# Side-chain changes in a minibinder against adenylyl-sulfate kinase

The target was a bacterial adenylyl-sulfate kinase.

Target sequence: MSDHPSPITHHHPALAIWLTGLPASGKSTIAAALKPKLEALGCTVEVLESDAVRRLLTPTPTYSEQERDLFYRALAFMGARLVAHGVTVIFDATATKRAYRDCARSLIPKFIEVAIECPLELAIQRDYKGTYQRGQRGETSTVPGLQSPYEPPLNPEVRVDTRKVEADAGARMIMQVVKDITL

Starting minibinder: FEEFYQLFSKLFWQILSLMYGIEENVEEEEDWEEYDELFKRWVKALREYHKLMRMGSEEVFDELDELAEEWEEIVEKLKKLLVRVLIHKAANQ

The predicted pose of the binder on its target:
């Protein structure tokens, strides 16, 4: 891969930002606040939300570990291709294992991992999509923090505690790191 | 709609597999350039897929058929490119 020219004609270097945290922790709200701030900096931005990509990759899910591993490798690869072509990527995906997020980090030179911190009990209270409620009724078997262990990042570039920080302030914290590594 | 989901899922996996094979083996600048063009073409087609599937209406079935042909053409071009990439790599060894 080291022999391939990168696109260099865009106004701001492309990067990846992985928002990880439990379901209902505030990831998508922070993603929504973050996108226009990146666009204002001159980035072309795509949000890779795992639910949207899942309909393409596993329209008939098997729920196997092998399927999840393949899904996250494909997601990381897709994000890496977008960044290589000058598109800044926001990964909006819990991706419960560190290895899944580390895969994307290994493929993407400018990579920011953001730990969205929210205690499980508060995330359950915020459960506006019904993710935890369905998991508690046994309708799904892979809810992070219930049936599946969630592995928080060990050395994230940003930690956002959504008990203390509103989405816009969290997005500004992330933007500071973006500026530090691209300017 | 279920038939389209299954078709596009199959094409999507083919495209990802081909892109991975090309990425692992490409050494020539002109092969990289064709790959880049096909990738950009596919990103546009993927956006159109999400747009049409979001509409959720039988009105877009003709457009989905046309889009499937576009994805199939991209797959065929990626297959040819992968063969060429592998020939070039073998010749450089």
């Amino acid at each position: 891969m080291s022999d391939h020219p990168s696109p260099i004609t865009h106004h701001h270097p492309a990067l990846a930002i992985w928002l990880t945290g439990l379901p209902a922790s505030g990831k998508s709200t922070i993603a929504a606040a973050l996108k226009p701030k990146l666009e204002a900096l001159g980035c072309t931005v795509e949000v890779l939300e795992s639910d949207a990509v899942r309909r393409l990759l596993t329209p008939t899910p098997t729920y196997s570990e092998q399927e999840r591993d393949l899904f996250y490798r494909a997601l990381a690869f897709m994000g890496a291709r977008l960044v290589a072509h000058g598109v800044t990527v926001i990964f909006d995906a819990t991706a419960t294992k560190r290895a899944y997020r580390d895969c994307a980090r290994s493929l993407i030179p400018k990579f920011i991992e953001v730990a969205i911190e929210c205690p499980l009990e508060l995330a359950i209270q915020r459960d506006y999509k019904g993710t935890y409620q369905r998991g508690q009724r046994g309708e799904t078997s892979t809810v992070p923090g219930l049936q599946s262990p969630y592995e928080p990042p060990l050395n994230p570039e940003v930690r956002v505690d959504t008990r203390k920080v509103e989405a816009d302030a969290g997005a500004r914290m992330i933007m500071q790191v973006v500026k530090d590594i691209t300017l | 709609f279920e038939e389209f989901y299954q078709l596009f899922s199959k094409l999507f996996w083919q495209i990802l597999s081909l892109m991975y094979g090309i990425e692992e083996n490409v050494e020539e600048e002109e092969d990289w350039e064709e790959y880049d063009e096909l990738f950009k073409r596919w990103v546009k087609a993927l956006r159109e897929y999400h747009k049409l599937m979001r509409m959720g209406s039988e009105e877009v079935f003709d457009e989905l058929d046309e889009l499937a042909e576009e994805w199939e053409e991209i797959v065929e071009k990626l297959k040819k490119l992968l063969v060429r990439v592998l020939i070039h790599k073998a010749a450089n060894q």

All structures and binding outcomes described here came from computation rather than experiment.

## 1. E23M

The first mutant carried E23M, in binder helix 1, and ranked worse than the starting design, which served as the initial reference. E23 had rested against target F77 and R81 and formed a salt bridge with the arginine. Methionine cannot supply that charge, which may explain the result, although the mutant could not be placed reliably on the target.

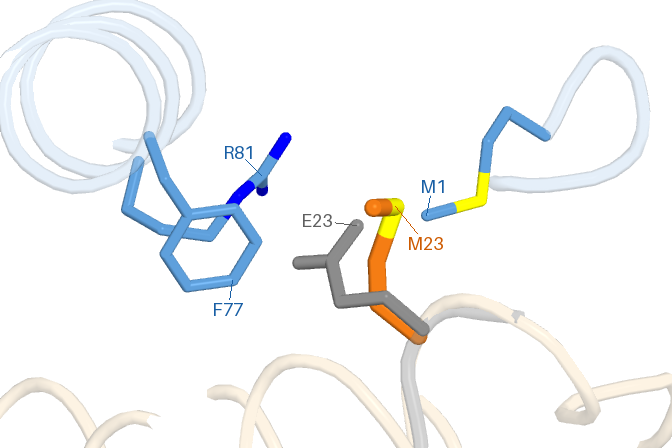
E23M laid onto the earlier design's pose, with the old side chain in gray, the new one in orange and target residues, including F77 and R81, in blue. Here and below, any dashes link polar atoms that lie close in one sampled model; a bond that most other predictions lack is treated as absent in the text.

## 2. W13F

Predicted binding was weaker with W13F in helix 1. The tryptophan had lain against target L57, L70 and A74 and donated a hydrogen bond to the L57 backbone. Phenylalanine is smaller and lacks the ring NH, so either difference could have mattered. The mutant's pose was too uncertain to distinguish them.

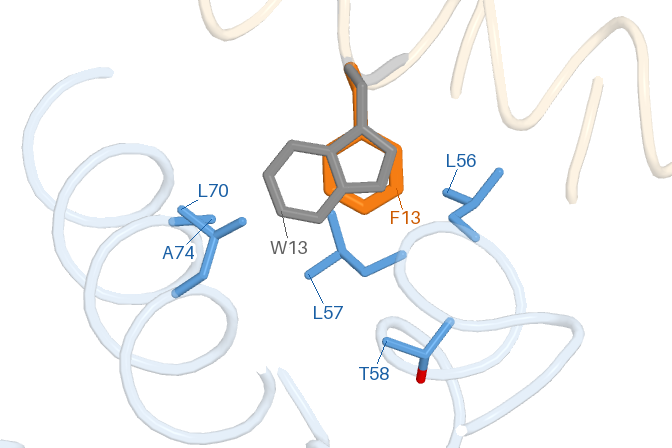
W13F superimposed on the earlier pose, with target L57, L70 and A74.

## 3. F39Y

The helix 2 change F39Y was predicted to be harmful. F39 had packed against target R81, L82 and H85. An added hydroxyl may have been hard to accommodate on so large a side chain, but no dependable pose was available to support this inference.

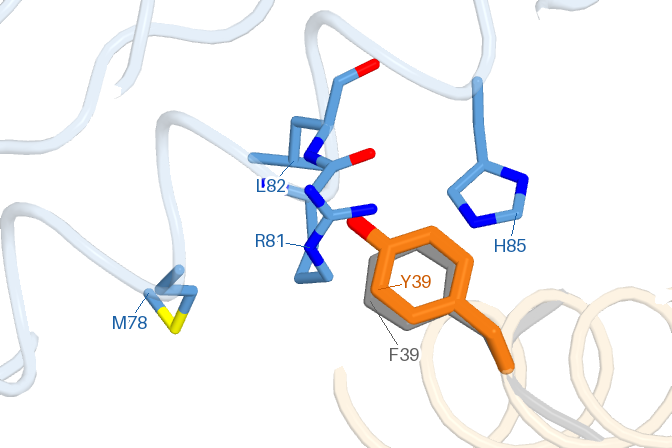
F39Y overlaid on the earlier pose, beside target R81, L82 and H85.

## 4. H50F

With H50F in helix 2, the modelled interface improved. Histidine had only grazed target A52 and L56, whereas phenylalanine settled against A52 and V53. A nonpolar ring probably suited these aliphatic side chains better than a polar imidazole. Elsewhere, binder S9 gained a hydrogen bond to the target L57 backbone, while binder D36 lost its bond to target H85. This mutant became the reference.

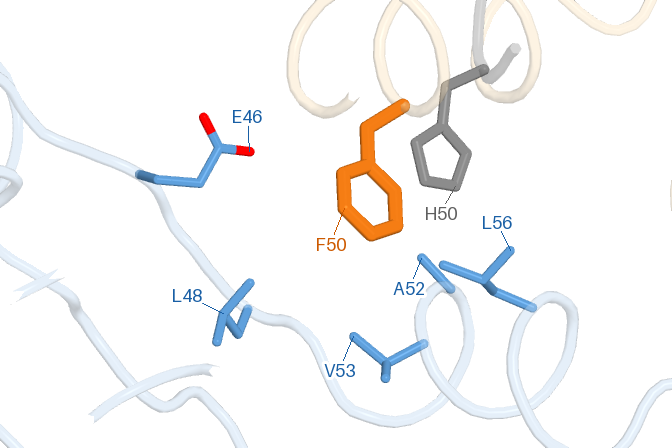
H50F with target E46, L48, A52, V53 and L56.

## 5. Y5Q

Y5Q, near the start of helix 1, ranked about level with the reference and was not retained. Tyrosine had both packed against target R55 and hydrogen-bonded to it, while glutamine merely brushed R55 and P59. The tyrosine's contacts therefore seemed to contribute little.

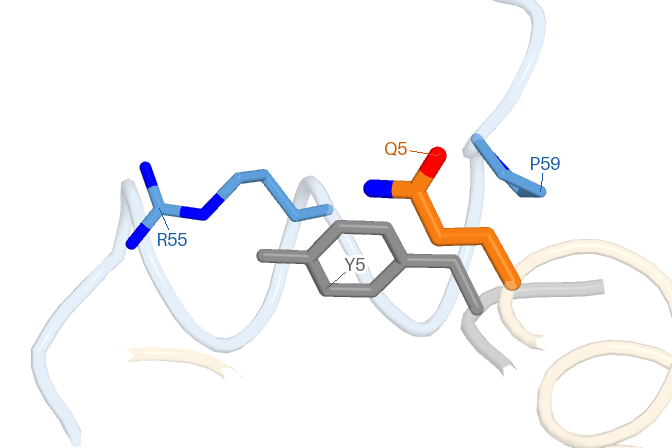
Y5Q beside target R55 and P59.

## 6. E2F

The change E2F was predicted to be harmless but brought no advantage, and the reference stood. At this end of helix 1, glutamate and phenylalanine alike scarcely reached target P59 and T60. A hydrophobic ring presumably offered little where it had almost no surface to cover.

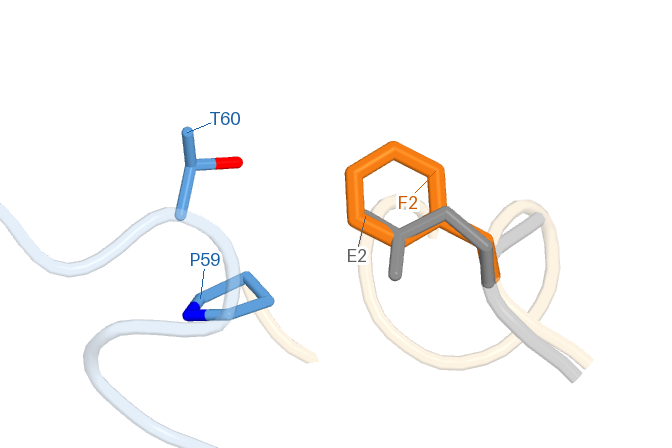
E2F with target P59 and T60.

## 7. Y49F

Predicted binding was essentially unchanged by Y49F in helix 2, which was not carried forward. Both rings lay against target L56, suggesting that the tyrosine hydroxyl was dispensable for this nonpolar contact.

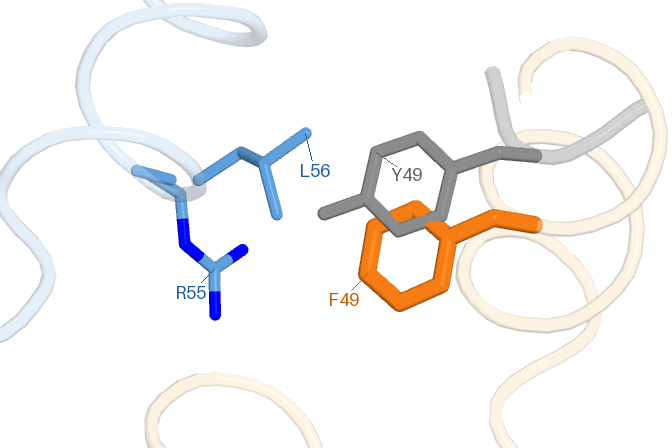
Y49F next to target R55 and L56.

## 8. E2R

The E2R mutant ranked about the same as the reference and was set aside. Glutamate had made marginal contact with target P59 and T60, and arginine found no consistent partner. Together with E2F, this charge reversal suggested that binder position 2 lay outside the working interface.

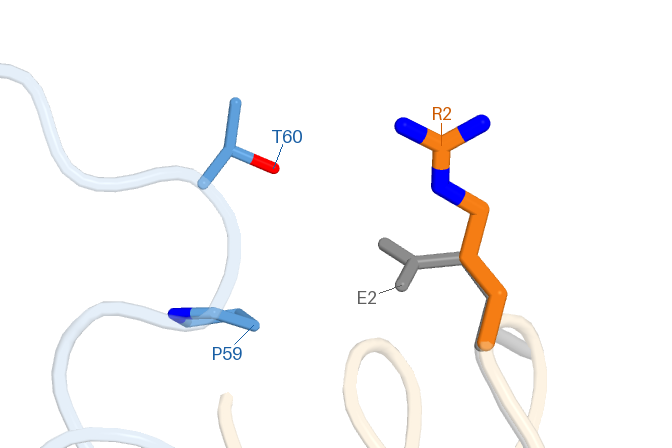
E2R shown with target P59 and T60.

## 9. L16Y

The mutant carrying L16Y in helix 1 was predicted to bind far better. Leucine had contacted target F77, and tyrosine spanned both A74 and F77, about a turn apart on a target helix. The small alanine plausibly left room for a broad ring beside the phenylalanine.

The pose also shifted. Binder F12, M19 and K40 gained packing against target A74, F77 and H85, respectively, while binder F39 and V43 lost theirs against target L82. Part of the benefit may thus have come from reseating the binder. L16Y joined H50F in the reference.

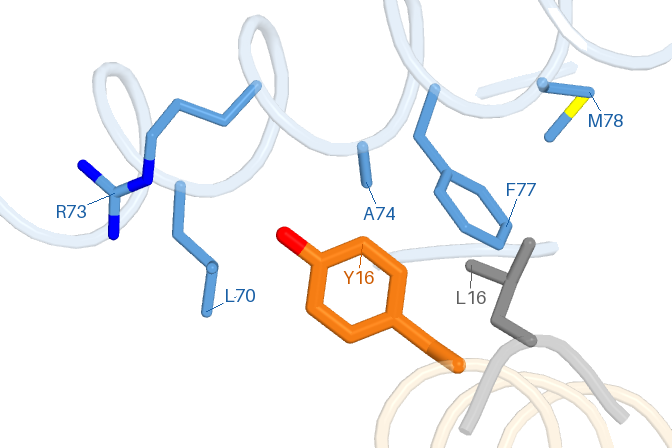
L16Y among target L70, R73, A74, F77 and M78.

## 10. Y5R

The modelled interface deteriorated with Y5R. Arginine still lay against target R55 but lacked the tyrosine's hydrogen bond. Since glutamine had given up that bond without penalty in an earlier reference, repulsion between neighbouring positive charges was the likelier cause.

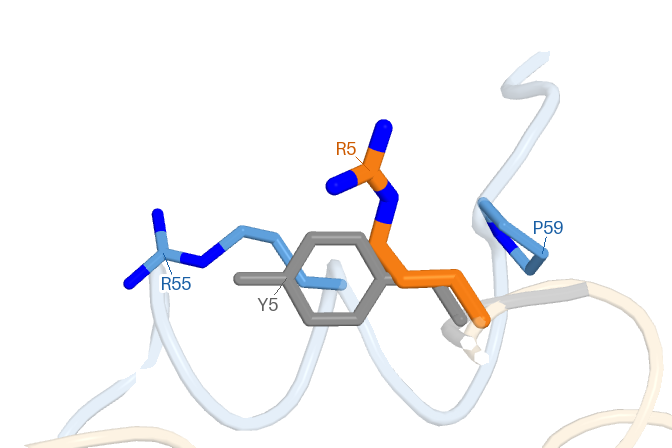
Y5R alongside target R55 and P59.

## 11. Y49L

Y49L gave a mutant that was predicted to bind worse. Leucine kept the contact with target L56, but packing was lost between binder F12 and target L56, and between binder F50 and target V53. Given that phenylalanine had been tolerated, an aromatic ring at position 49 may have supported the surrounding hydrophobic cluster in a way that leucine could not.

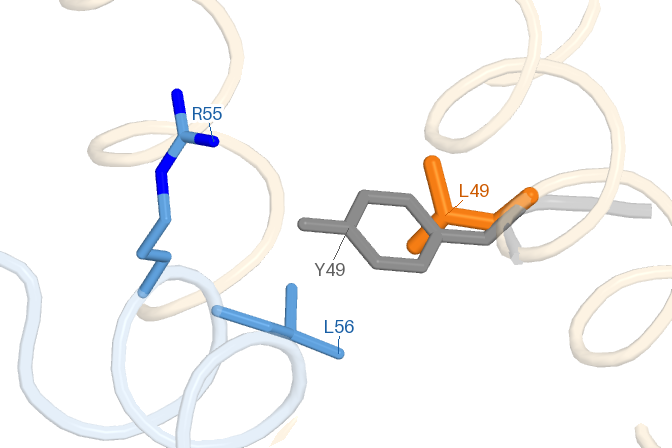
Y49L with target R55 and L56.

## 12. F39S

F39S in helix 2 was predicted to be helpful. Phenylalanine had simply leaned on target R81 and H85, whereas serine hydrogen-bonded to both and stayed in contact with H85. Nearby, the backbone of binder K40 gained a hydrogen bond to target H85, binder V43 regained target L82, and binder W42 exchanged target F77 for R81.

A small polar residue apparently fitted these polar partners better than a bulky ring. Tyrosine had ranked worse here, albeit in the starting design, so a hydroxyl alone seemed insufficient. F39S was added to the reference.

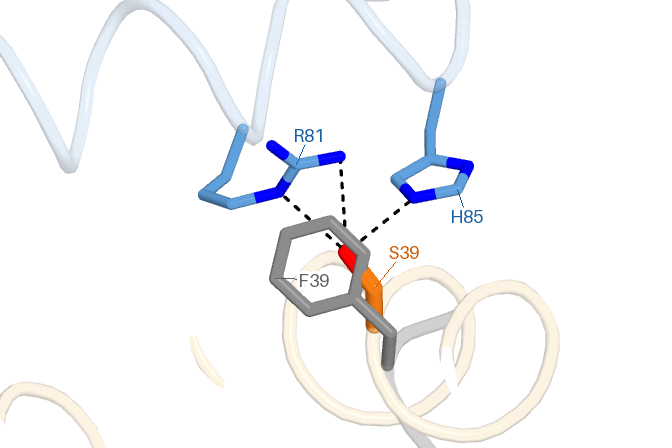
F39S beside target R81 and H85.

## 13. F12L

The ranking hardly moved with F12L in helix 1, and F12 was kept. Phenylalanine had touched target L56, L57, A74 and M78, while leucine reached only L56 and L57. Hydrophobic contact with these leucines may have been enough at this position.

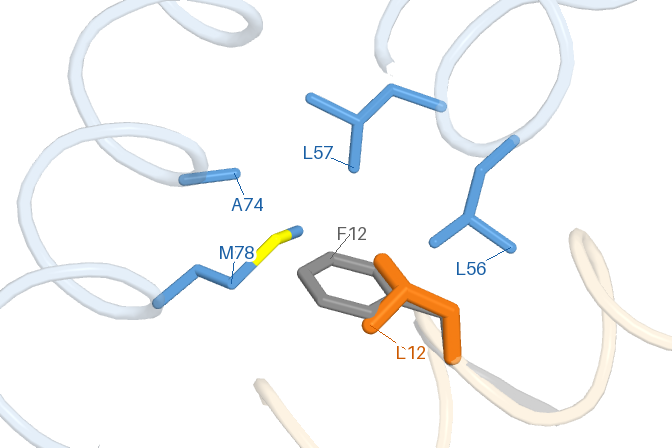
F12L among target L56, L57, A74 and M78.

## 14. Y5D

The Y5D mutant was predicted to bind about as well as the reference and was not adopted. Aspartate preserved the packing against target R55 and added a salt bridge to it. The contacts did not explain why this brought no gain, although charge pairs exposed to water often contribute little.

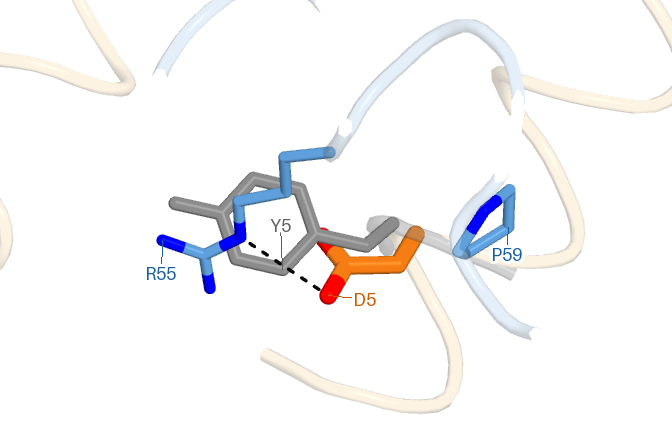
Y5D next to target R55 and P59.

## 15. K40N

K40N in helix 2 was predicted to be neutral, leaving the reference unchanged. Lysine and asparagine both rested against target H85 and hydrogen-bonded to it through their backbone. A main-chain bond needs no particular side chain, which probably accounted for the tolerance.

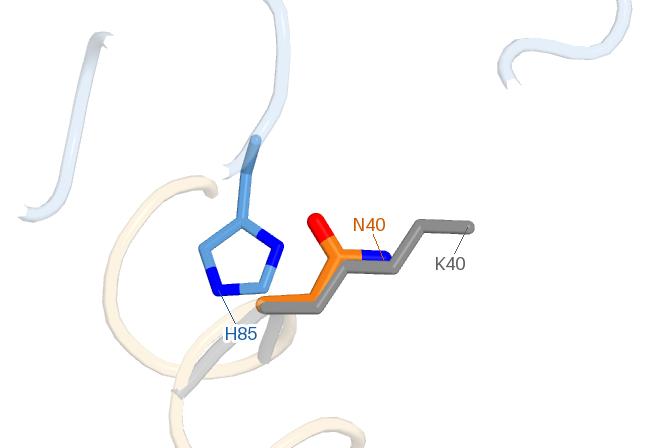
K40N with target H85.

## The resulting design and the preferences of the target

The best design combined H50F, L16Y and F39S. It ranked far better than the starting design, and its interface was predicted with confidence.

Final minibinder: FEEFYQLFSKLFWQIYSLMYGIEENVEEEEDWEEYDELSKRWVKALREYFKLMRMGSEEVFDELDELAEEWEEIVEKLKKLLVRVLIHKAANQ

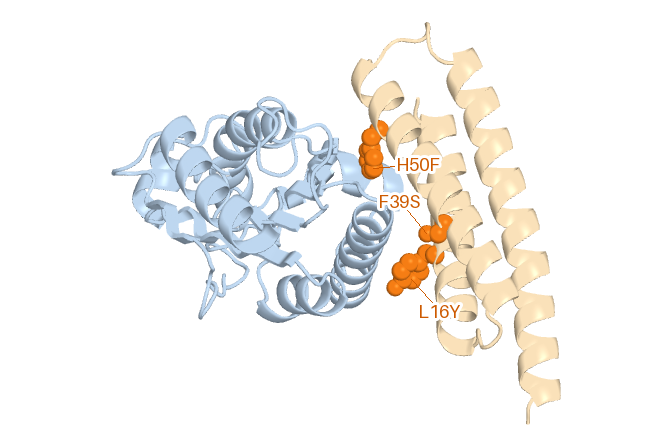
The whole final complex, with the target in pale blue, the binder in pale orange and side chains that differ from the start as orange spheres.

On binder helix 1, the predictions favored large side chains over the target's hydrophobic surface of L56, L57, L70, A74, F77 and M78. Tyrosine was much preferred to leucine at position 16. Position 13 favored tryptophan, which combined packing with a hydrogen bond to the target backbone, while position 12 accepted phenylalanine or leucine. Polar contacts flanked this patch: binder E23 paired with target R81, and binder Q6 and S9, neither of which was varied, hydrogen-bonded to target T60 and the L56–L57 backbone, respectively.

On helix 2, the predictions favored an aromatic ring at position 49, a small hydrogen-bonding residue at 39 and phenylalanine at 50, which in the final model contacted target E46, L48, V53 and M78. Binder W42, V43 and L46 added packing, and R47 and R54 formed salt bridges with target E46, although their individual importance was untested.

Binder positions 2 and 40 tolerated the changes tried, and position 5 accepted a neutral or acidic residue. The choices to avoid, as far as the predictions went, were a positive charge at 5, a smaller ring at 13, loss of the acid at 23, a bulky ring at 39 and an aliphatic replacement at 49.